# Mutating a minibinder against a FeoA-like domain

The starting design is a 68-residue minibinder with three helices, two of which lie against its target, the ferrous iron transporter FeoA-like domain-containing protein from Actinomycetes bacterium.

Target sequence: MVARIDERLGHPDRCPHGWPVDPEVEKAENRDLAPLSALEPGARATIVRLAEHDGDLLHWFYDQDLVPGREIEVRETQPAAGQVTVKLNGHERAIGEKAADGLFVRQTA

Starting design: NSRREELREFISIGRRIARGSPRLRDKAEMLIELLEEALREGVSPNAFRLLRSYAWFYEEQYRREQAQ

The predicted pose of the binder on its target:
């Protein structure tokens, strides 16, 4: 079953939402990643994986250009409001903390 | 249960895409074939995750097509 799925999909290294197909690659990579909601103001990061449990959330990520490969900067956190403000493509925007929990990033600075 | 229900939901999504998008039809039909095989034979957690990921991916492409 897995081999047939892999063949029909063209042997992807990662799913479209950034998760490695190989569990050992995923495990090794986990050490370098954190949810966006865990980063402090001033942090810069690259989006690596999107949570896949909720199709509506995925649609919203795409609408916001919050996709694998994008660089973002955490500008401000407002935990009491359940909100994180980020800079993406030169624009600031607020992201709900629950949505930010579903953005797995590699901190770069 | 729950996993079988999710596979059926993804099949329903694939059928909707295949009916509504000539551009995505071949991909949606391929996805449906794999999902139906998963229902018949069972599927590992890793295979299930991959099928779910592509179901959402094709649905996102369909949603964008409809918004244009």
């Amino acid at each position: 079953m897995v081999a047939r799925i892999d063949e029909r999909l063209g042997h992807p290294d990662r799913c479209p939402h950034g998760w490695p197909v190989d569990p050992e690659v995923e495990k090794a990579e986990n050490r370098d990643l954190a949810p966006l909601s865990a980063l402090e103001p001033g942090a810069r990061a690259t989006i690596v994986r999107l949570a896949e449990h909720d199709g509506d959330l995925l649609h919203w990520f795409y609408d916001q250009d919050l996709v694998p490969g994008r660089e973002i900067e955490v500008r401000e956190t407002q935990p009491a409001a359940g909100q994180v403000t980020v800079k993406l493509n030169g624009h600031e925007r607020a992201i709900g903390e629950k949505a930010a929990d579903g953005l797995f990033v590699r901190q770069t600075a | 249960n729950s996993r079988r229900e999710e596979l059926r939901e993804f099949i329903s999504i694939g059928r909707r895409i295949a009916r509504g998008s000539p551009r995505l039809r071949d991909k949606a039909e391929m996805l449906i074939e794999l999902l139906e095989e998963a229902l018949r034979e069972g599927v590992s957690p890793n295979a299930f995750r991959l099928l779910r990921s592509y179901a959402w991916f094709y649905e996102e492409q369909y949603r964008r097509e409809q918004a244009q």

On binder helix 2, Met30 and Leu34 rest against the target helix carrying Arg4, Ile5, Arg8 and Leu9, while Glu33 and Glu37 form salt bridges with its arginines. Binder helix 3 runs across the target's Cys15 to His17 loop and on to the helix carrying Gly55, Leu58, His59 and Tyr62.

All structures and binding effects here are computational predictions, with no experimental measurements behind them. Every mutation is in the binder, and each variant is made from, and compared with, the best design so far.

## 1. Positions 49, 57 and 60

What happens with histidine in place of Arg49 and leucine in place of both Phe57 and Glu60? Arg49 pairs with target Glu26 and hydrogen-bonds to the target's Pro20 backbone. Phe57 rests on target Pro16, and Glu60 meets target His59 and Tyr62.

Result: Predicted binding is much weaker. The binder cannot be placed reliably, so new contacts are unknown, though losing the Arg49 salt bridge may contribute.

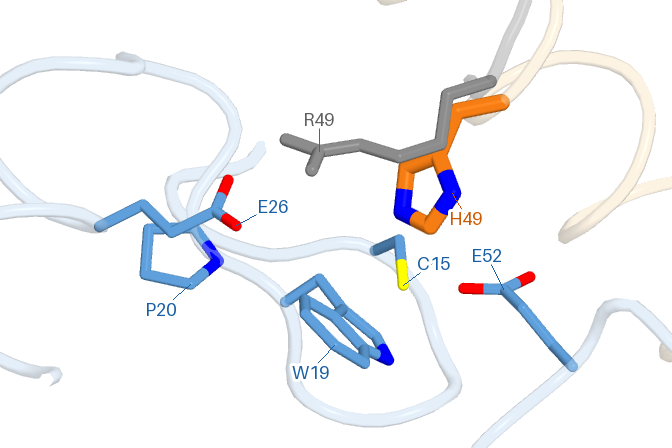
Histidine (orange) in place of Arg49 (gray), with target Cys15, Trp19, Pro20, Glu26 and Glu52 in blue. Dashes in these pictures mark polar contacts in a single prediction; the text follows the consensus of the predictions, so the two can differ.

## 2. Position 56

What does asparagine in place of Trp56 do? The tryptophan lies against target Gly55 and Leu58 and hydrogen-bonds to the backbone of target Glu52.

Result: This is a far poorer predicted binder, with no dependable bound structure. A small polar side chain probably cannot cover this nonpolar patch.

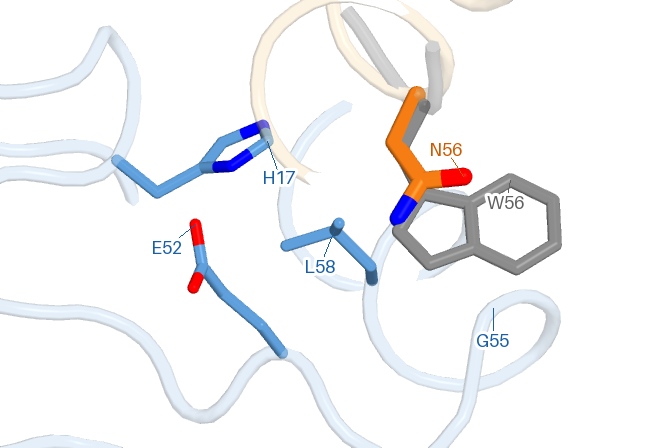
Asparagine in place of Trp56, with target His17, Glu52, Gly55 and Leu58.

## 3. Position 64

How does aspartate in place of Arg64 fare? The arginine donates a hydrogen bond to the backbone of target Tyr62.

Result: Predicted binding is essentially unchanged, and the starting design stays. Aspartate makes no lasting contact, suggesting that this bond at the interface's edge is dispensable.

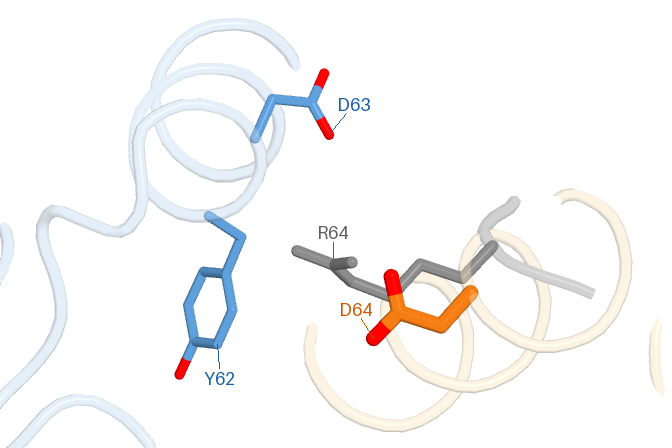
Aspartate in place of Arg64, with target Tyr62 and Asp63.

## 4. Positions 9, 47 and 56

What follows from arginine in place of Glu9, glycine in place of Ala47 and tyrosine in place of Trp56? Glu9 has no stable target contact, Ala47 grazes target Val2 and Ile5, and Trp56 covers target Gly55 and Leu58.

Result: Predicted affinity increases, and all three mutations are carried forward. Tyr56 covers the same patch without tryptophan's hydrogen bond, while contacts at positions 9 and 47 are unaltered. Binder Arg52 now bonds to the target's Glu52 backbone, and binder Leu50 trades target Leu9 for Val21. Helix 3 may sit more snugly, but no single mutation can be credited.

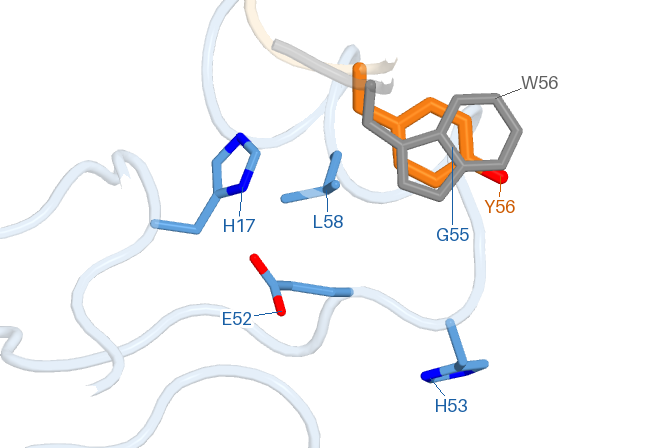
Tyrosine in place of Trp56, with target Glu52, Gly55 and Leu58.

## 5. Position 56

What about arginine in place of Tyr56, whose ring rests on target Gly55 and Leu58?

Result: Predicted binding is greatly reduced. Arginine reaches target Leu58 but not Gly55, and takes over binder Arg52's bond to the target's Glu52 backbone. The patch seems to suit a flat ring better than a flexible, charged chain.

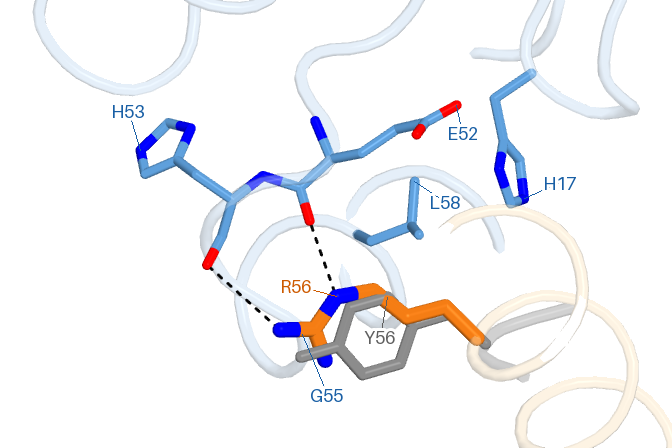
Arginine in place of Tyr56, with target Glu52, Gly55 and Leu58.

## 6. Positions 52, 57 and 59

What comes of glutamine in place of Arg52, leucine in place of Phe57 and arginine in place of Glu59? In the best design so far, Arg52 makes a salt bridge and a backbone hydrogen bond with target Glu52, Phe57 touches target Pro16, and Glu59 hydrogen-bonds to target His59.

Result: The variant is expected to be a weaker binder. Gln52 keeps the backbone bond without the salt bridge, Leu57 still meets target Pro16, and Arg59 bonds instead to the target's Gly55 backbone. Either lost polar interaction could be responsible.

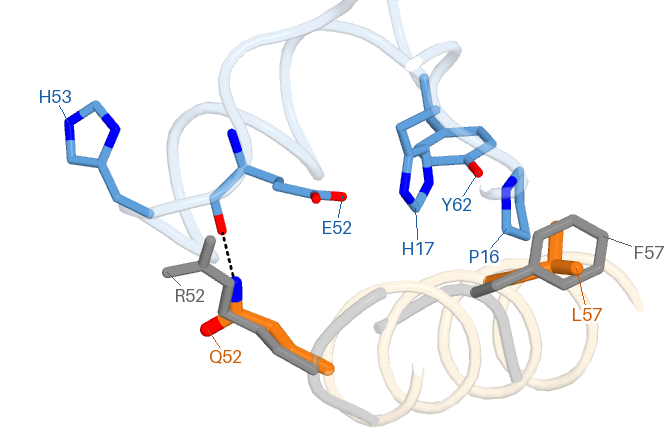
Leucine in place of Phe57 and glutamine in place of Arg52, with target Pro16, His17 and Glu52.

## 7. Position 57

What is the effect of aspartate in place of Phe57, the ring lying on target Pro16?

Result: Predicted binding is stronger, and Asp57 is kept. It touches the same proline, so the contacts do not explain the gain.

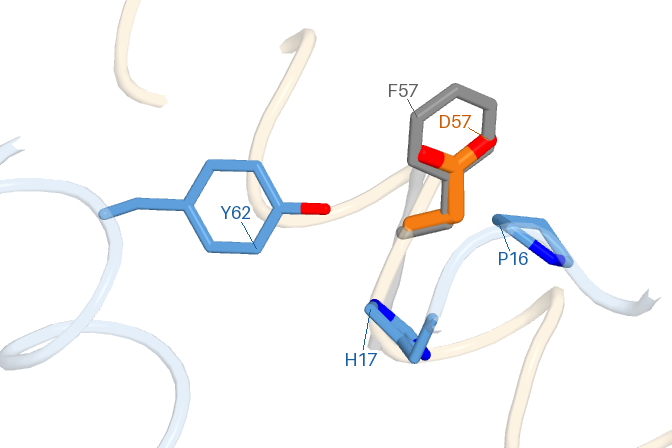
Aspartate in place of Phe57, with target Pro16, His17 and Tyr62.

## 8. Positions 34, 44 and 49

How does the design respond to tyrosine in place of Leu34, alanine in place of Ser44 and methionine in place of Arg49? Leu34 sits against target Ile5 and Arg8, Ser44 brushes target Val2, and Arg49 engages target Pro20 and Glu26.

Result: Predicted affinity decreases sharply. Tyr34 contacts target Met1, Arg4 and Ile5 but leaves Arg8, which also loses its salt bridge with binder Glu33. Ala44 has no steady partner, and Met49 only touches target Cys15. The two missing salt bridges are a plausible cause.

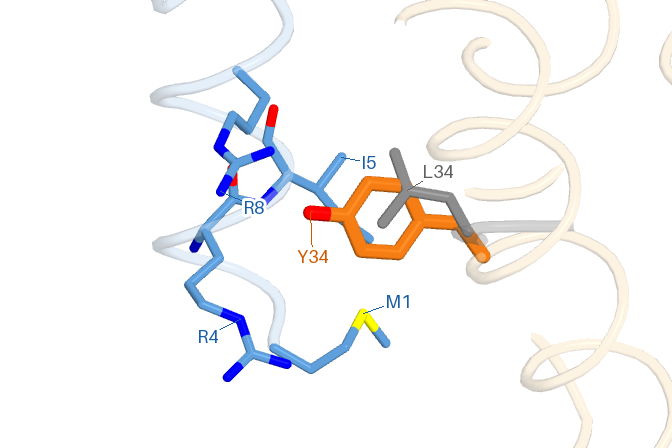
Tyrosine in place of Leu34, with target Met1, Arg4, Ile5 and Arg8.

## 9. Positions 34, 49 and 57

What happens with phenylalanine in place of Leu34, lysine in place of Arg49 and proline in place of Asp57? Their respective target partners are Ile5 and Arg8, Pro20 and Glu26, and Pro16.

Result: The variant is a much poorer predicted binder, too uncertain in placement to assign contacts. Proline may distort helix 3, so this does not show whether lysine alone could replace arginine.

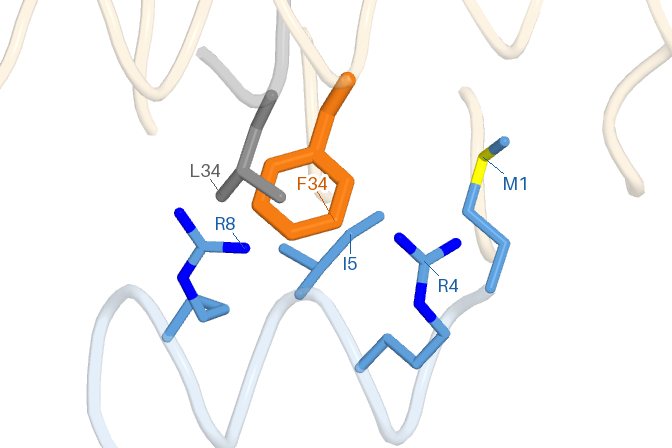
Phenylalanine in place of Leu34, with target Met1, Arg4, Ile5 and Arg8.

## 10. Position 59

What does leucine in place of Glu59 do? The glutamate lies against target His59 and hydrogen-bonds to it.

Result: Predicted binding is reduced. Leucine makes no lasting contact, and binder Arg63 loses a salt bridge with target Asp63. The histidine appears to favor a partner that can accept a hydrogen bond.

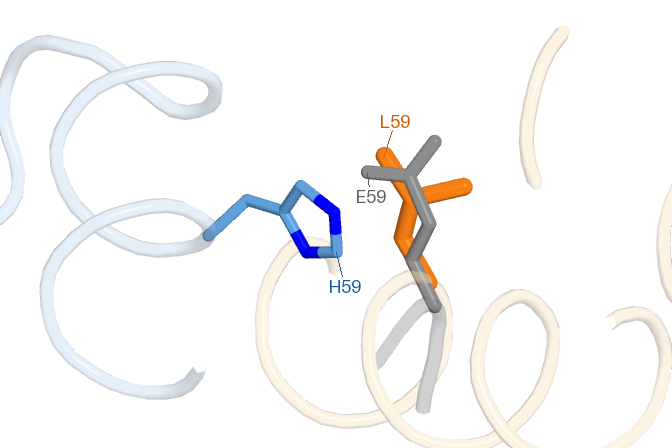
Leucine in place of Glu59, with target His59.

## 11. Positions 37, 46 and 60

What follows from aspartate in place of Glu37, histidine in place of Asn46 and threonine in place of Glu60? Glu37 meets target Met1 and Arg4, and Asn46 grazes target Pro23. Glu60 contacts target His59 and Tyr62 but lies near the target's similarly charged Asp63.

Result: Predicted binding is improved, and all three mutations are kept. His46 nestles among target Val2, Val21 and Pro23, hydrogen-bonding to the Val21 backbone. Asp37 retains the salt bridge to target Arg4, joined by binder Glu41. Thr60 keeps only target Tyr62, and binder Arg49 loses its bond to target Pro20. Added packing and less charge repulsion may both help.

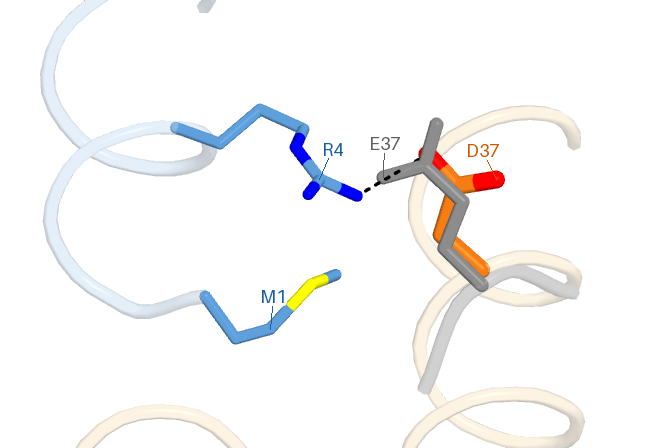
Aspartate in place of Glu37, with target Met1 and Arg4.

## 12. Positions 3, 13 and 26

What about valine in place of Arg3, leucine in place of Ile13 and proline in place of Asp26? These residues, in helices 1 and 2, have no steady target partners.

Result: Predicted affinity stays about level, and the mutations are not kept. The new residues do not engage the target either, which probably explains it.

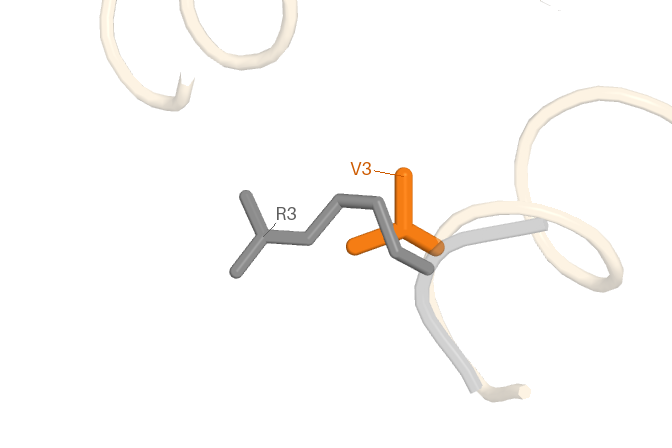
Valine in place of Arg3, with no target residue near enough to draw.

## 13. Position 34

How does proline in place of Leu34 fare? The leucine now lies against target Arg4, Ile5 and Arg8.

Result: Predicted binding is weaker. Proline reaches only target Arg8, while binder Glu41 loses target Arg4 and binder Leu50 loses target Val21. Reduced packing and a disturbed helix 2 are likely reasons.

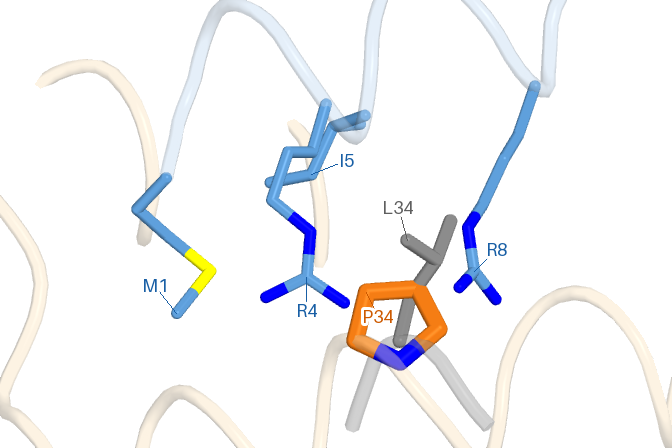
Proline in place of Leu34, with target Met1, Arg4, Ile5 and Arg8.

## 14. Positions 43, 50 and 63

What comes of threonine in place of Val43, asparagine in place of Leu50 and glutamine in place of Arg63? Val43, in a loop, touches target Met1. Leu50 covers target Ile5 and Val21, and Arg63 meets target His59 and Asp63.

Result: This is expected to be a far weaker binder. Thr43 keeps its contact, but Asn50 only skims target Ile5, and Gln63 keeps target His59 without the Asp63 salt bridge. Lost hydrophobic packing and lost charge pairing may share the blame.

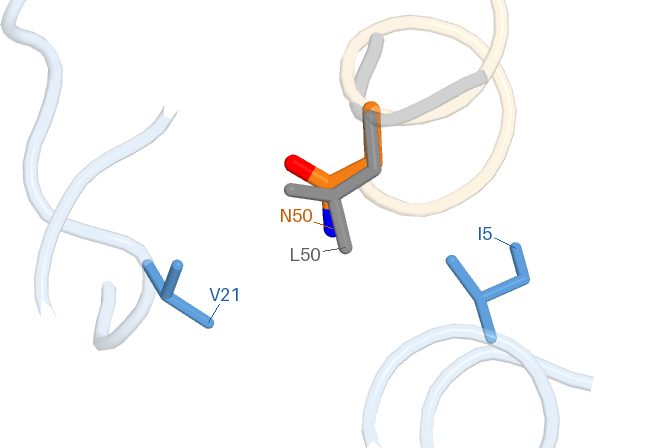
Asparagine in place of Leu50, with target Ile5 and Val21.

## 15. Positions 14, 41 and 46

What happens with threonine in place of Gly14, aspartate in place of Glu41 and serine in place of His46? Gly14 has no stable target contact, Glu41 pairs with target Arg4, and His46 meets target Val2, Val21 and Pro23.

Result: Predicted affinity decreases. Thr14 and Asp41 have no steady partners, and Ser46 merely brushes target Val2. The side chains at 41 and 46 seem too short, and new contacts elsewhere with target Leu9 and Pro20 apparently do not compensate.

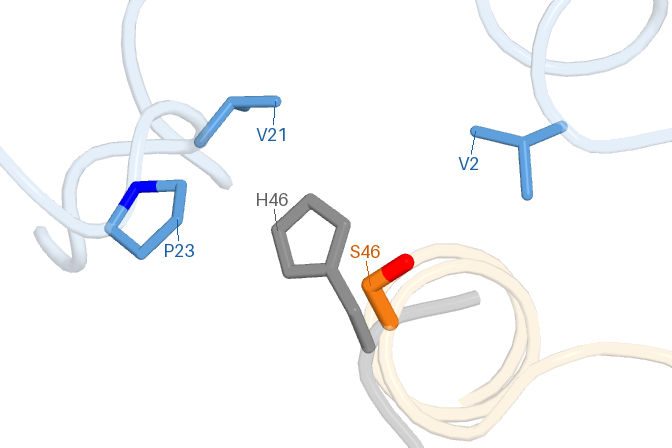
Serine in place of His46, with target Val2, Val21 and Pro23.

## 16. Positions 35, 44 and 66

What is the effect of glycine in place of Leu35, proline in place of Ser44 and arginine in place of Gln66? Only Ser44 reaches the target, lightly touching its Val2.

Result: Predicted binding is about the same, so the best design so far stands. Pro44 sits closer against target Val2, while Gly35 and Arg66 make no lasting contacts. Binder His46 loses target Pro23 and its bond to target Val21, perhaps offsetting any gain.

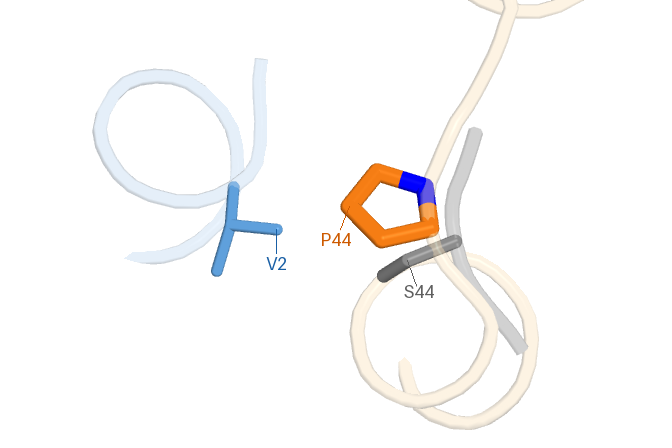
Proline in place of Ser44, with target Val2.

## 17. Positions 49, 56 and 59

What about leucine in place of Arg49, phenylalanine in place of Tyr56 and serine in place of Glu59? Their respective target partners are Glu26, Gly55 and Leu58, and His59.

Result: Predicted binding is far weaker, and no reliable bound arrangement emerges. Phenylalanine preserves a ring, so removing the two charged residues is the likelier cause, though nothing isolates it.

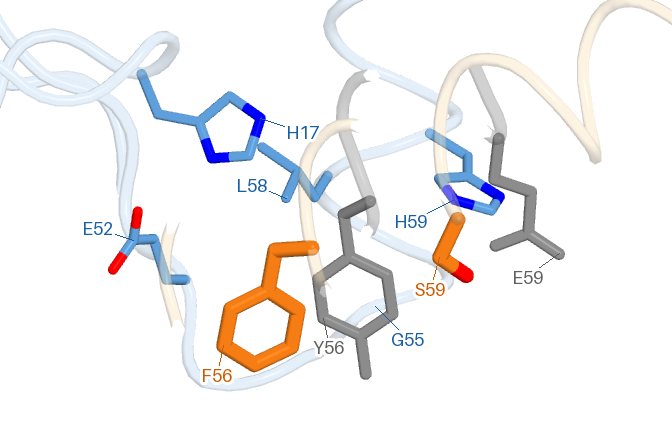
Phenylalanine in place of Tyr56 and serine in place of Glu59, with target Gly55, Leu58 and His59.

## What the predictions favor

The overall best is variant 11, which includes the mutations of variants 4 and 7. Its predicted binding is much stronger than the starting design's, and its interface is modelled with confidence.

Final design: NSRREELRRFISIGRRIARGSPRLRDKAEMLIELLEDALREGVSPHGFRLLRSYAYDYETQYRREQAQ

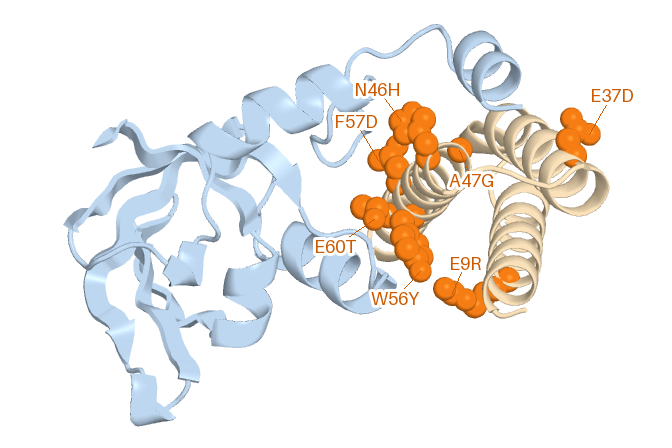
The final complex, with the target pale blue, the binder pale orange and side chains that differ from the start as orange spheres.

The predictions favor well-fitted packing on the target's nonpolar patches: binder Leu34 and Leu50 around target Ile5, binder His46 against target Val2, Val21 and Pro23, and an aromatic ring such as binder Tyr56 over target Gly55 and Leu58. Binder Met30, Ser53 and Tyr54 also line the interface but are untested.

Around this packing, the favored designs complement the target's charged and polar groups. Binder Glu33, Asp37 and Glu41 face target Arg8 and Arg4, binder Arg49 and Arg63 pair with target Glu26 and Asp63, and binder Arg52 and Glu59 hydrogen-bond to target Glu52 and His59. Aspartate is preferred to phenylalanine at binder position 57, and neutral threonine may suit position 60, where glutamate lies near target Asp63.

In the binder, the predictions argue most directly against asparagine or arginine at 56, proline at 34 and leucine at 59. Combined mutations also caution against aromatic rings at 34, shorter side chains at 41 and 46, a polar residue at 50, proline at 57 and replacing Arg49.